Single substitutions in a minibinder against a DUF4157 domain-containing protein

The target is a DUF4157 domain-containing protein from Acidobacteriota, and the sequence used may represent just one of its domains. The site considered here spans helices, strands and loops, with hydrophobic, polar and charged side chains. All structures and binding outcomes below come from computational prediction, and none is an experimental measurement.

Target sequence: MRLSENSNRLFKEFFDQCRLCEGFEFPDVNVFARRGAWLLTSILMVDGITLGANVFVHPKFTWRTPSDKLNIERKLMAHELAHVLQYKRLGFVRFLRDYIRDFWTIFSKKKKWSPRTWFESYLEIPHEIEARKLADEFIDWVDTPESGIS

Starting binder, 93 residues: DDDLKSSRDFRRHMRRNRRKDRRLRRLQYGFMTPFGAELKKLVDEIDRIKRRAGAGGGWAGLSPAALAEILRAIARKLPIFLELVAELYAAAN

The two are predicted to dock like this:
Amino acid sequence: MRLSENSNRLFKEFFDQCRLCEGFEFPDVNVFARRGAWLLTSILMVDGITLGANVFVHPKFTWRTPSDKLNIERKLMAHELAHVLQYKRLGFVRFLRDYIRDFWTIFSKKKKWSPRTWFESYLEIPHEIEARKLADEFIDWVDTPESGIS
Amino acid sequence: DDDLKSSRDFRRHMRRNRRKDRRLRRLQYGFMTPFGAELKKLVDEIDRIKRRAGAGGGWAGLSPAALAEILRAIARKLPIFLELVAELYAAAN
């Protein structure tokens, strides 16, 4: 599934002002929110997973209209789109290698390997810290009266 | 037209689905606890193999025999991990 043109324009406007699209066009993104996305997000205990330009969203962050149109929680979507841009900037292989290396470096040092320490380690990944900051900034930006007008 | 929903809309959606969310979270924890335990056992075994081979913490200098031993350790764990994933999928679906 693809985001609407209005949603793509909104994200492009935000991320352009953050200089995350320098040197490339805002990419087309595919969104998945069915049983495959549920499985991926559930085994990794995350709300969403991004692989290149493909975003897998845990179904609890989505719902469908009677017209089968997917509705998505916008803070999570902004978070995952930050990862799409990180992939574009670094390249697929380099981003994924750095992400996994950073997670393992953090998690392997935990005294106890549990769902809690897994989630704590995920939160400490540098790319995740950046994505959460950008998502918070997107929400502040979209909730201001000026951005609501534009 | 907007396919994006606010955090307020999400919280309302989650209130209507609270029991389903609790069930799915319980299934996730039931998966992650044994998965984490088996993963730790595997990492500890790999570390023991590396120490016996004198490699310290690096991959450089591992003999073919030590590398084969590590690969066999991974292969022994793979069916266990796959079964845990299958149990999670079946229980949720």

The starting binder cannot be placed on the target with confidence. Each variant makes one substitution in the working design, the best binder so far, and is compared with it.

1. The L88K variant's predicted grip on the target is looser than before. With either residue at this position in the binder's second helix, the complex is too uncertain for contacts to explain the loss. L88 stays.

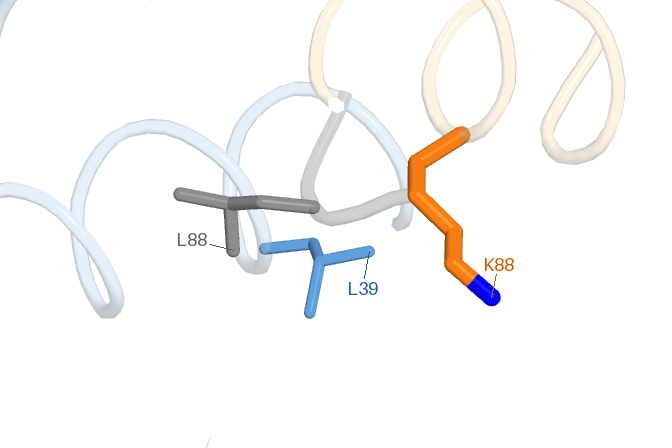
L88K near target L39, with the old binder overlaid on the new pose, the old side chain gray, the new one orange and target residues blue. Each close-up shows one of several predicted models, with close polar atoms joined by dashes; the discussion ignores those that don't recur across predictions.

2. Set against the working design, the V85L variant is predicted to bind more weakly. The substitution slightly enlarges a hydrophobic side chain in the same helix, but neither binder has a reliable placement from which to read a cause. V85 stays.

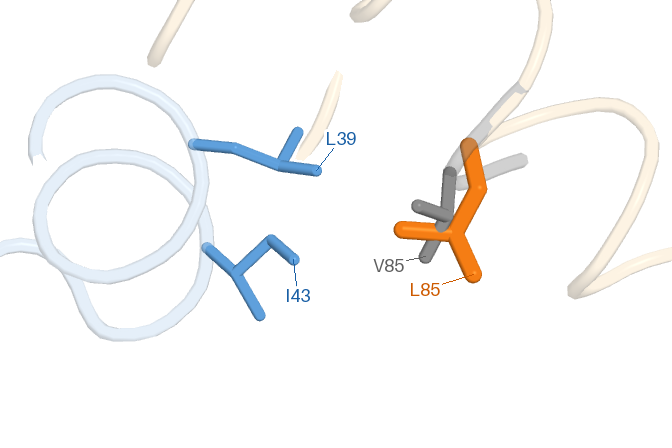
V85L with target L39 and I43.

3. With L88F, the target is expected to be held far more tightly. The previously uncertain complex now has a defined arrangement, with F88 lying against target W38, L39, S42 and I43. A broad aromatic ring plausibly covers this largely hydrophobic helical surface better than leucine can. L88F enters the working design.

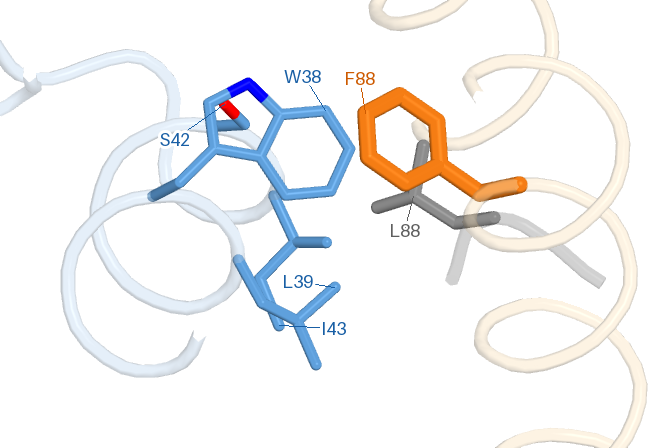
L88F with target W38, L39, S42 and I43.

4. The L4F variant's modelled grip is looser than before. L4, in the binder's short strand, nestles among target S7, F11, R74 and M77, whereas F4 only grazes target W63. Binder D3 and K5 also lose their backbone hydrogen bonds to target I72, and K5 leaves target N71. The ring seems too bulky for this space and may dislodge the strand, so L4 stays.

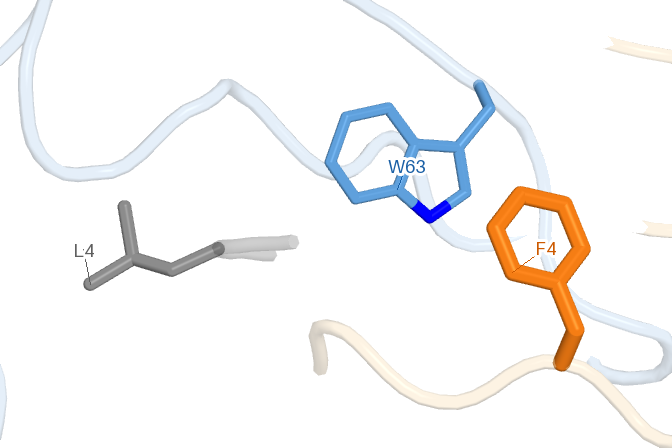
L4F with target W63, the old binder overlaid on the new pose.

5. The K5L variant and the working design are predicted to bind about equally. Like K5, L5 rests against target W63 and N71 and keeps a backbone hydrogen bond to target I72, although the one to target R74 disappears. The lysine's charge appears dispensable, but nothing is gained and K5 stays.

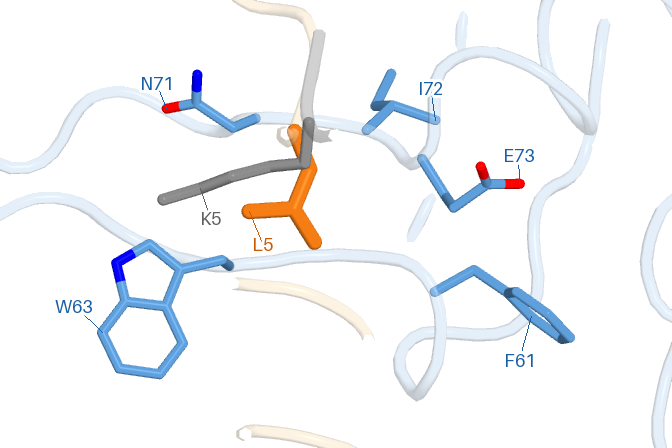
K5L with target F61, W63, N71, I72 and E73.

6. Should V43L be adopted, the target is expected to be held more weakly. V43, in the binder's first helix, meets both target W104 and W113, while L43 meets only W104. The shorter, branched valine probably fits this pair of rings better, and it is retained.

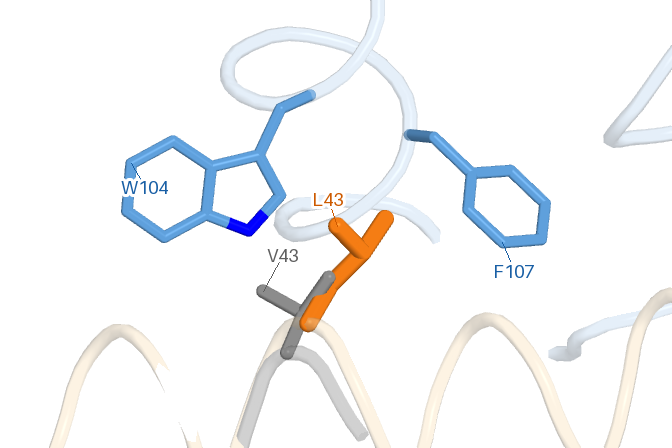
V43L with target W104 and F107, the old binder overlaid on the new pose.

7. The D21Q variant's computed grip is looser than before. D21, also in the first helix, forms a salt bridge with target K60, but neutral Q21 finds no lasting partner. Losing the charge pair is the likely cost, and D21 stays.

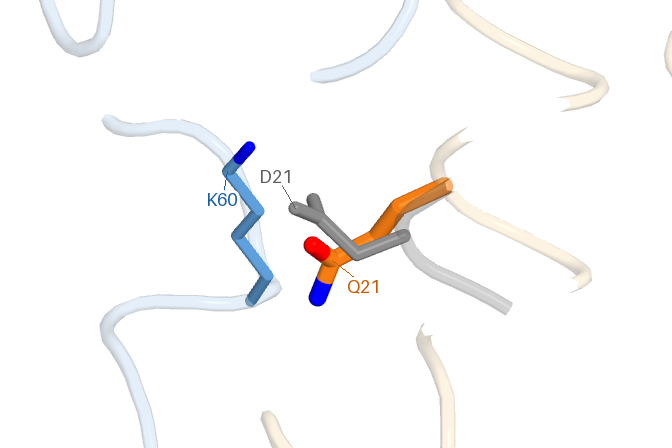
D21Q with target K60.

8. Compared with the working design, the K5S variant is predicted to bind about the same. Serine gives up the contact with target N71, yet still touches target W63 and keeps the backbone hydrogen bonds to target I72 and R74. This suggests that position 5 contributes mainly through its backbone. K5 stays.

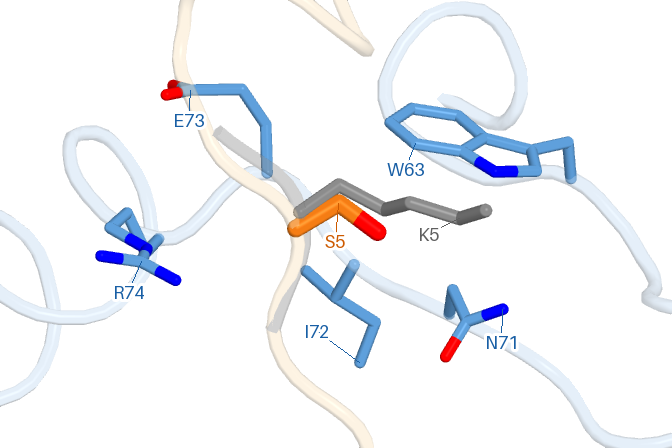
K5S with target W63, N71, I72, E73 and R74.

9. With D2L, the target is expected to be held more tightly. D2, in the binder's N-terminal loop, merely brushes target N6, S7 and N71. L2 settles among target M1, L3, V31, L70 and I72, and its backbone hydrogen-bonds to target R2, S4 and S7. Elsewhere, binder D1 meets target S4, binder L24 meets target H58, and binder D3 gains a backbone bond to target L70. Binder D3 loses its bond to target S7, and binder L4 leaves target M77. Leucine can be buried in a hydrophobic cluster where a carboxylate would be costly, which probably anchors the terminus. D2L is carried forward.

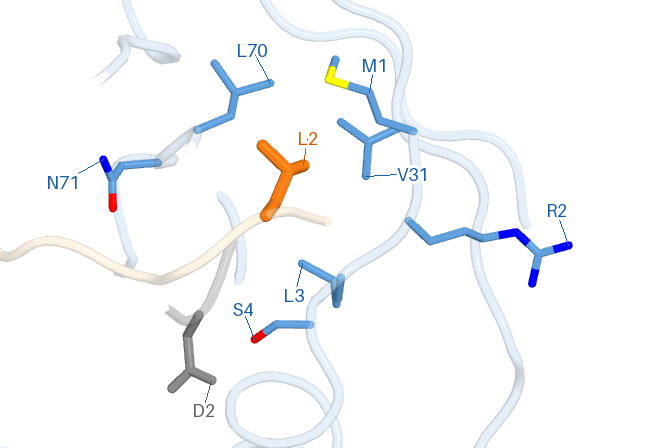
D2L with target M1, R2, L3, S4, V31, L70 and N71, the old binder overlaid on the new pose.

10. The F88Y variant's predicted grip is about as tight as before. Tyrosine keeps the contacts with target W38, S42 and I43 but not L39. Binder L24 and Q28 lose their packing against target H58 and S42 respectively, and binder R25 approaches the like-charged target K60. Retaining an aromatic ring appears sufficient to offset these shifts. F88 stays.

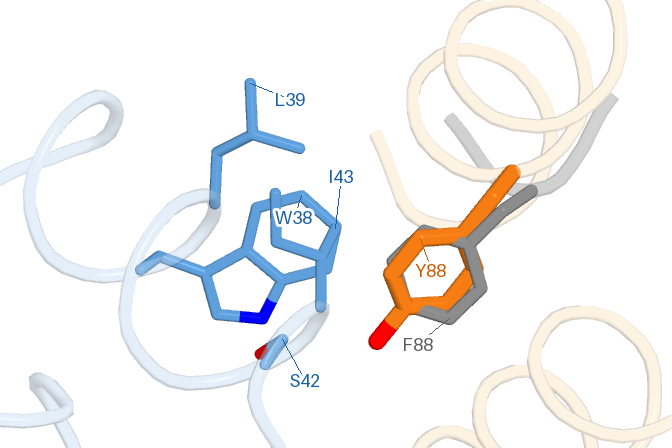
F88Y with target W38, L39, S42 and I43.

11. Relative to the working design, the G36L variant is predicted to bind more tightly. G36, in the first helix, scarcely reaches target W113, whereas L36 engages target F107, W113, S114, P115 and W118. Leucine apparently fills an aromatic-lined space that glycine leaves empty, and its greater helix propensity may also help. G36L joins the working design.

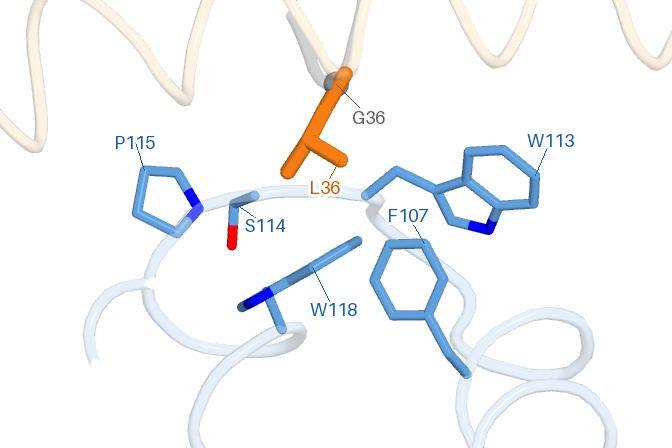
G36L with target F107, W113, S114, P115 and W118.

12. Should Q28W be adopted, the target is expected to be held more weakly. Q28, in the first helix, lies against target S42 and M45 and hydrogen-bonds to the S42 backbone. W28 bonds instead to the target I43 backbone and contacts target L44, M45, P115 and W118. Binder Y89 gains target L39, but binder L24, Y29 and M32 lose target H58, M45 and L44 respectively. The large ring seems to win its contacts by displacing its neighbours, so Q28 stays.

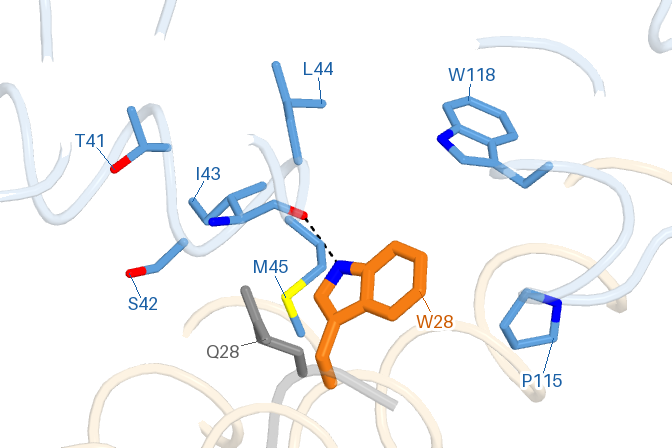
Q28W with target T41, S42, I43, L44, M45, P115 and W118.

13. The K5R variant's modelled grip is essentially unchanged. Arginine reproduces lysine's contacts with target W63 and N71 and its backbone bonds to target I72 and R74. As with leucine and serine, the side chain seems to matter little while the strand stays paired. K5 stays.

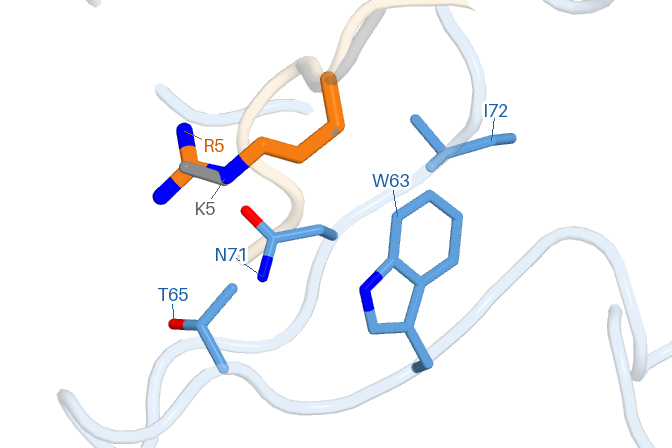
K5R with target W63, T65, N71 and I72.

14. The F35V variant is predicted to bind about as well as the working design. F35, in the first helix, touches target W118, while V35 has no persistent contact. That aromatic contact therefore appears to add little. F35 stays.

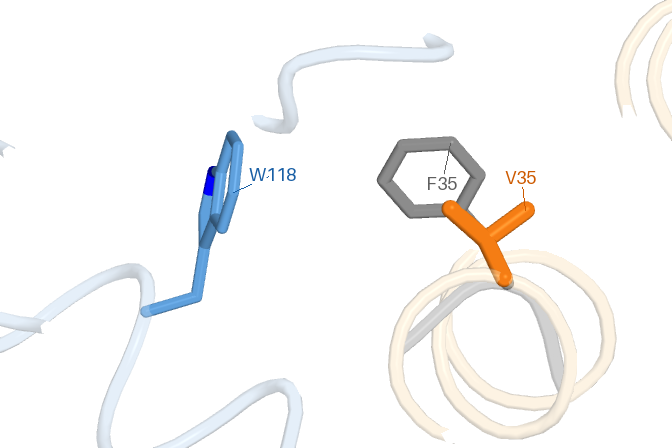
F35V with target W118.

15. With A55G, the target is expected to be held about equally tightly. Neither residue in this binder loop engages the target consistently, which fits the lack of effect. A55 stays.

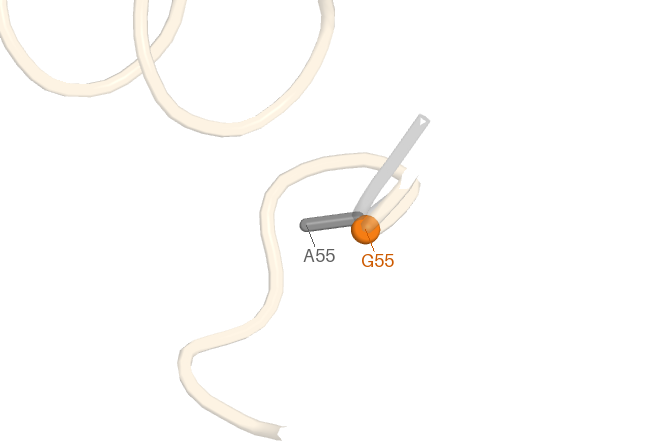
A55G, with no target residue near enough to be drawn.

16. The F35L variant's computed grip is much as before. Leucine, like valine, loses the contact with target W118, and binder V85 also parts from target L39. Position 35 again appears to tolerate a smaller hydrophobic residue. F35 stays.

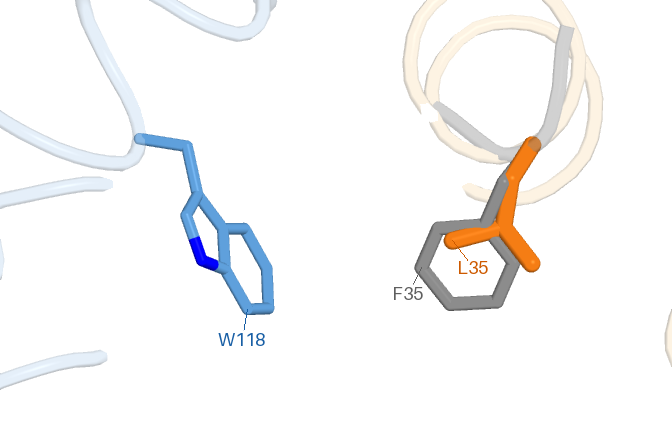
F35L with target W118.

17. Against the working design, the F88P variant is predicted to bind more weakly. Proline keeps none of the ring's contacts with target W38, L39, S42 and I43. Binder V85 shifts from target L39 to I43, binder Y89 gains target L39, and binder H13 bonds to the target K60 backbone, while binder Q28 and M32 lose their packing against target S42 and L44. The missing ring is the likely cause, perhaps compounded by proline distorting the helix. F88 stays.

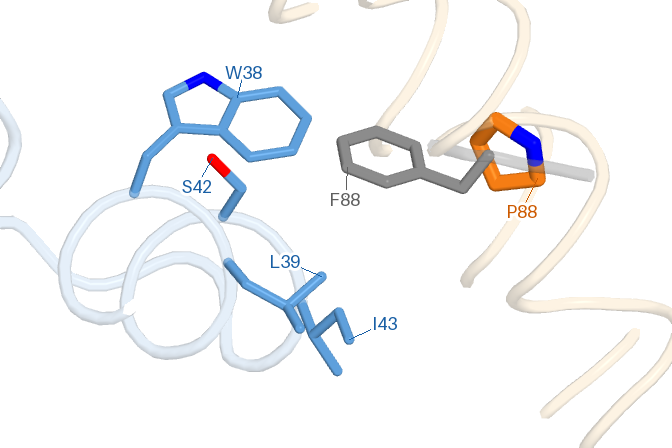
F88P with target W38, L39, S42 and I43.

The best design carries L88F, D2L and G36L. It is predicted to bind far better than the starting binder, with a confidently modelled interface.

Final binder: DLDLKSSRDFRRHMRRNRRKDRRLRRLQYGFMTPFLAELKKLVDEIDRIKRRAGAGGGWAGLSPAALAEILRAIARKLPIFLELVAEFYAAAN

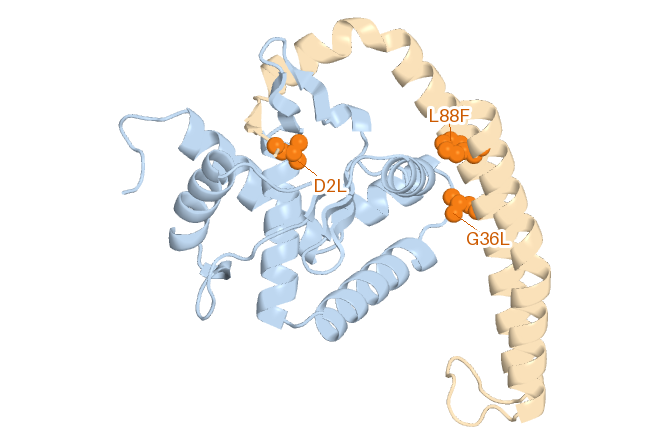
The whole final complex, with the target pale blue, the binder pale orange and side chains that differ from the start as orange spheres.

The predictions favor a binder that covers three hydrophobic regions of this target. Binder position 88 needs an aromatic ring, phenylalanine or tyrosine, against the helix bearing target W38 and I43. Leucine suits position 2, among target M1, L3, V31, L70 and I72, and position 36, beside target F107, W113, P115 and W118. Supporting these are backbone pairing of the binder's strand with target L70, I72 and R74, and an aspartate at binder position 21 facing target K60. Binder positions 5, 35 and 55 tolerate the substitutions tried. The predictions disfavor lysine or proline at binder position 88, removal of the charge at 21, and added bulk where the fit already appears close, as in L4F, Q28W and V43L.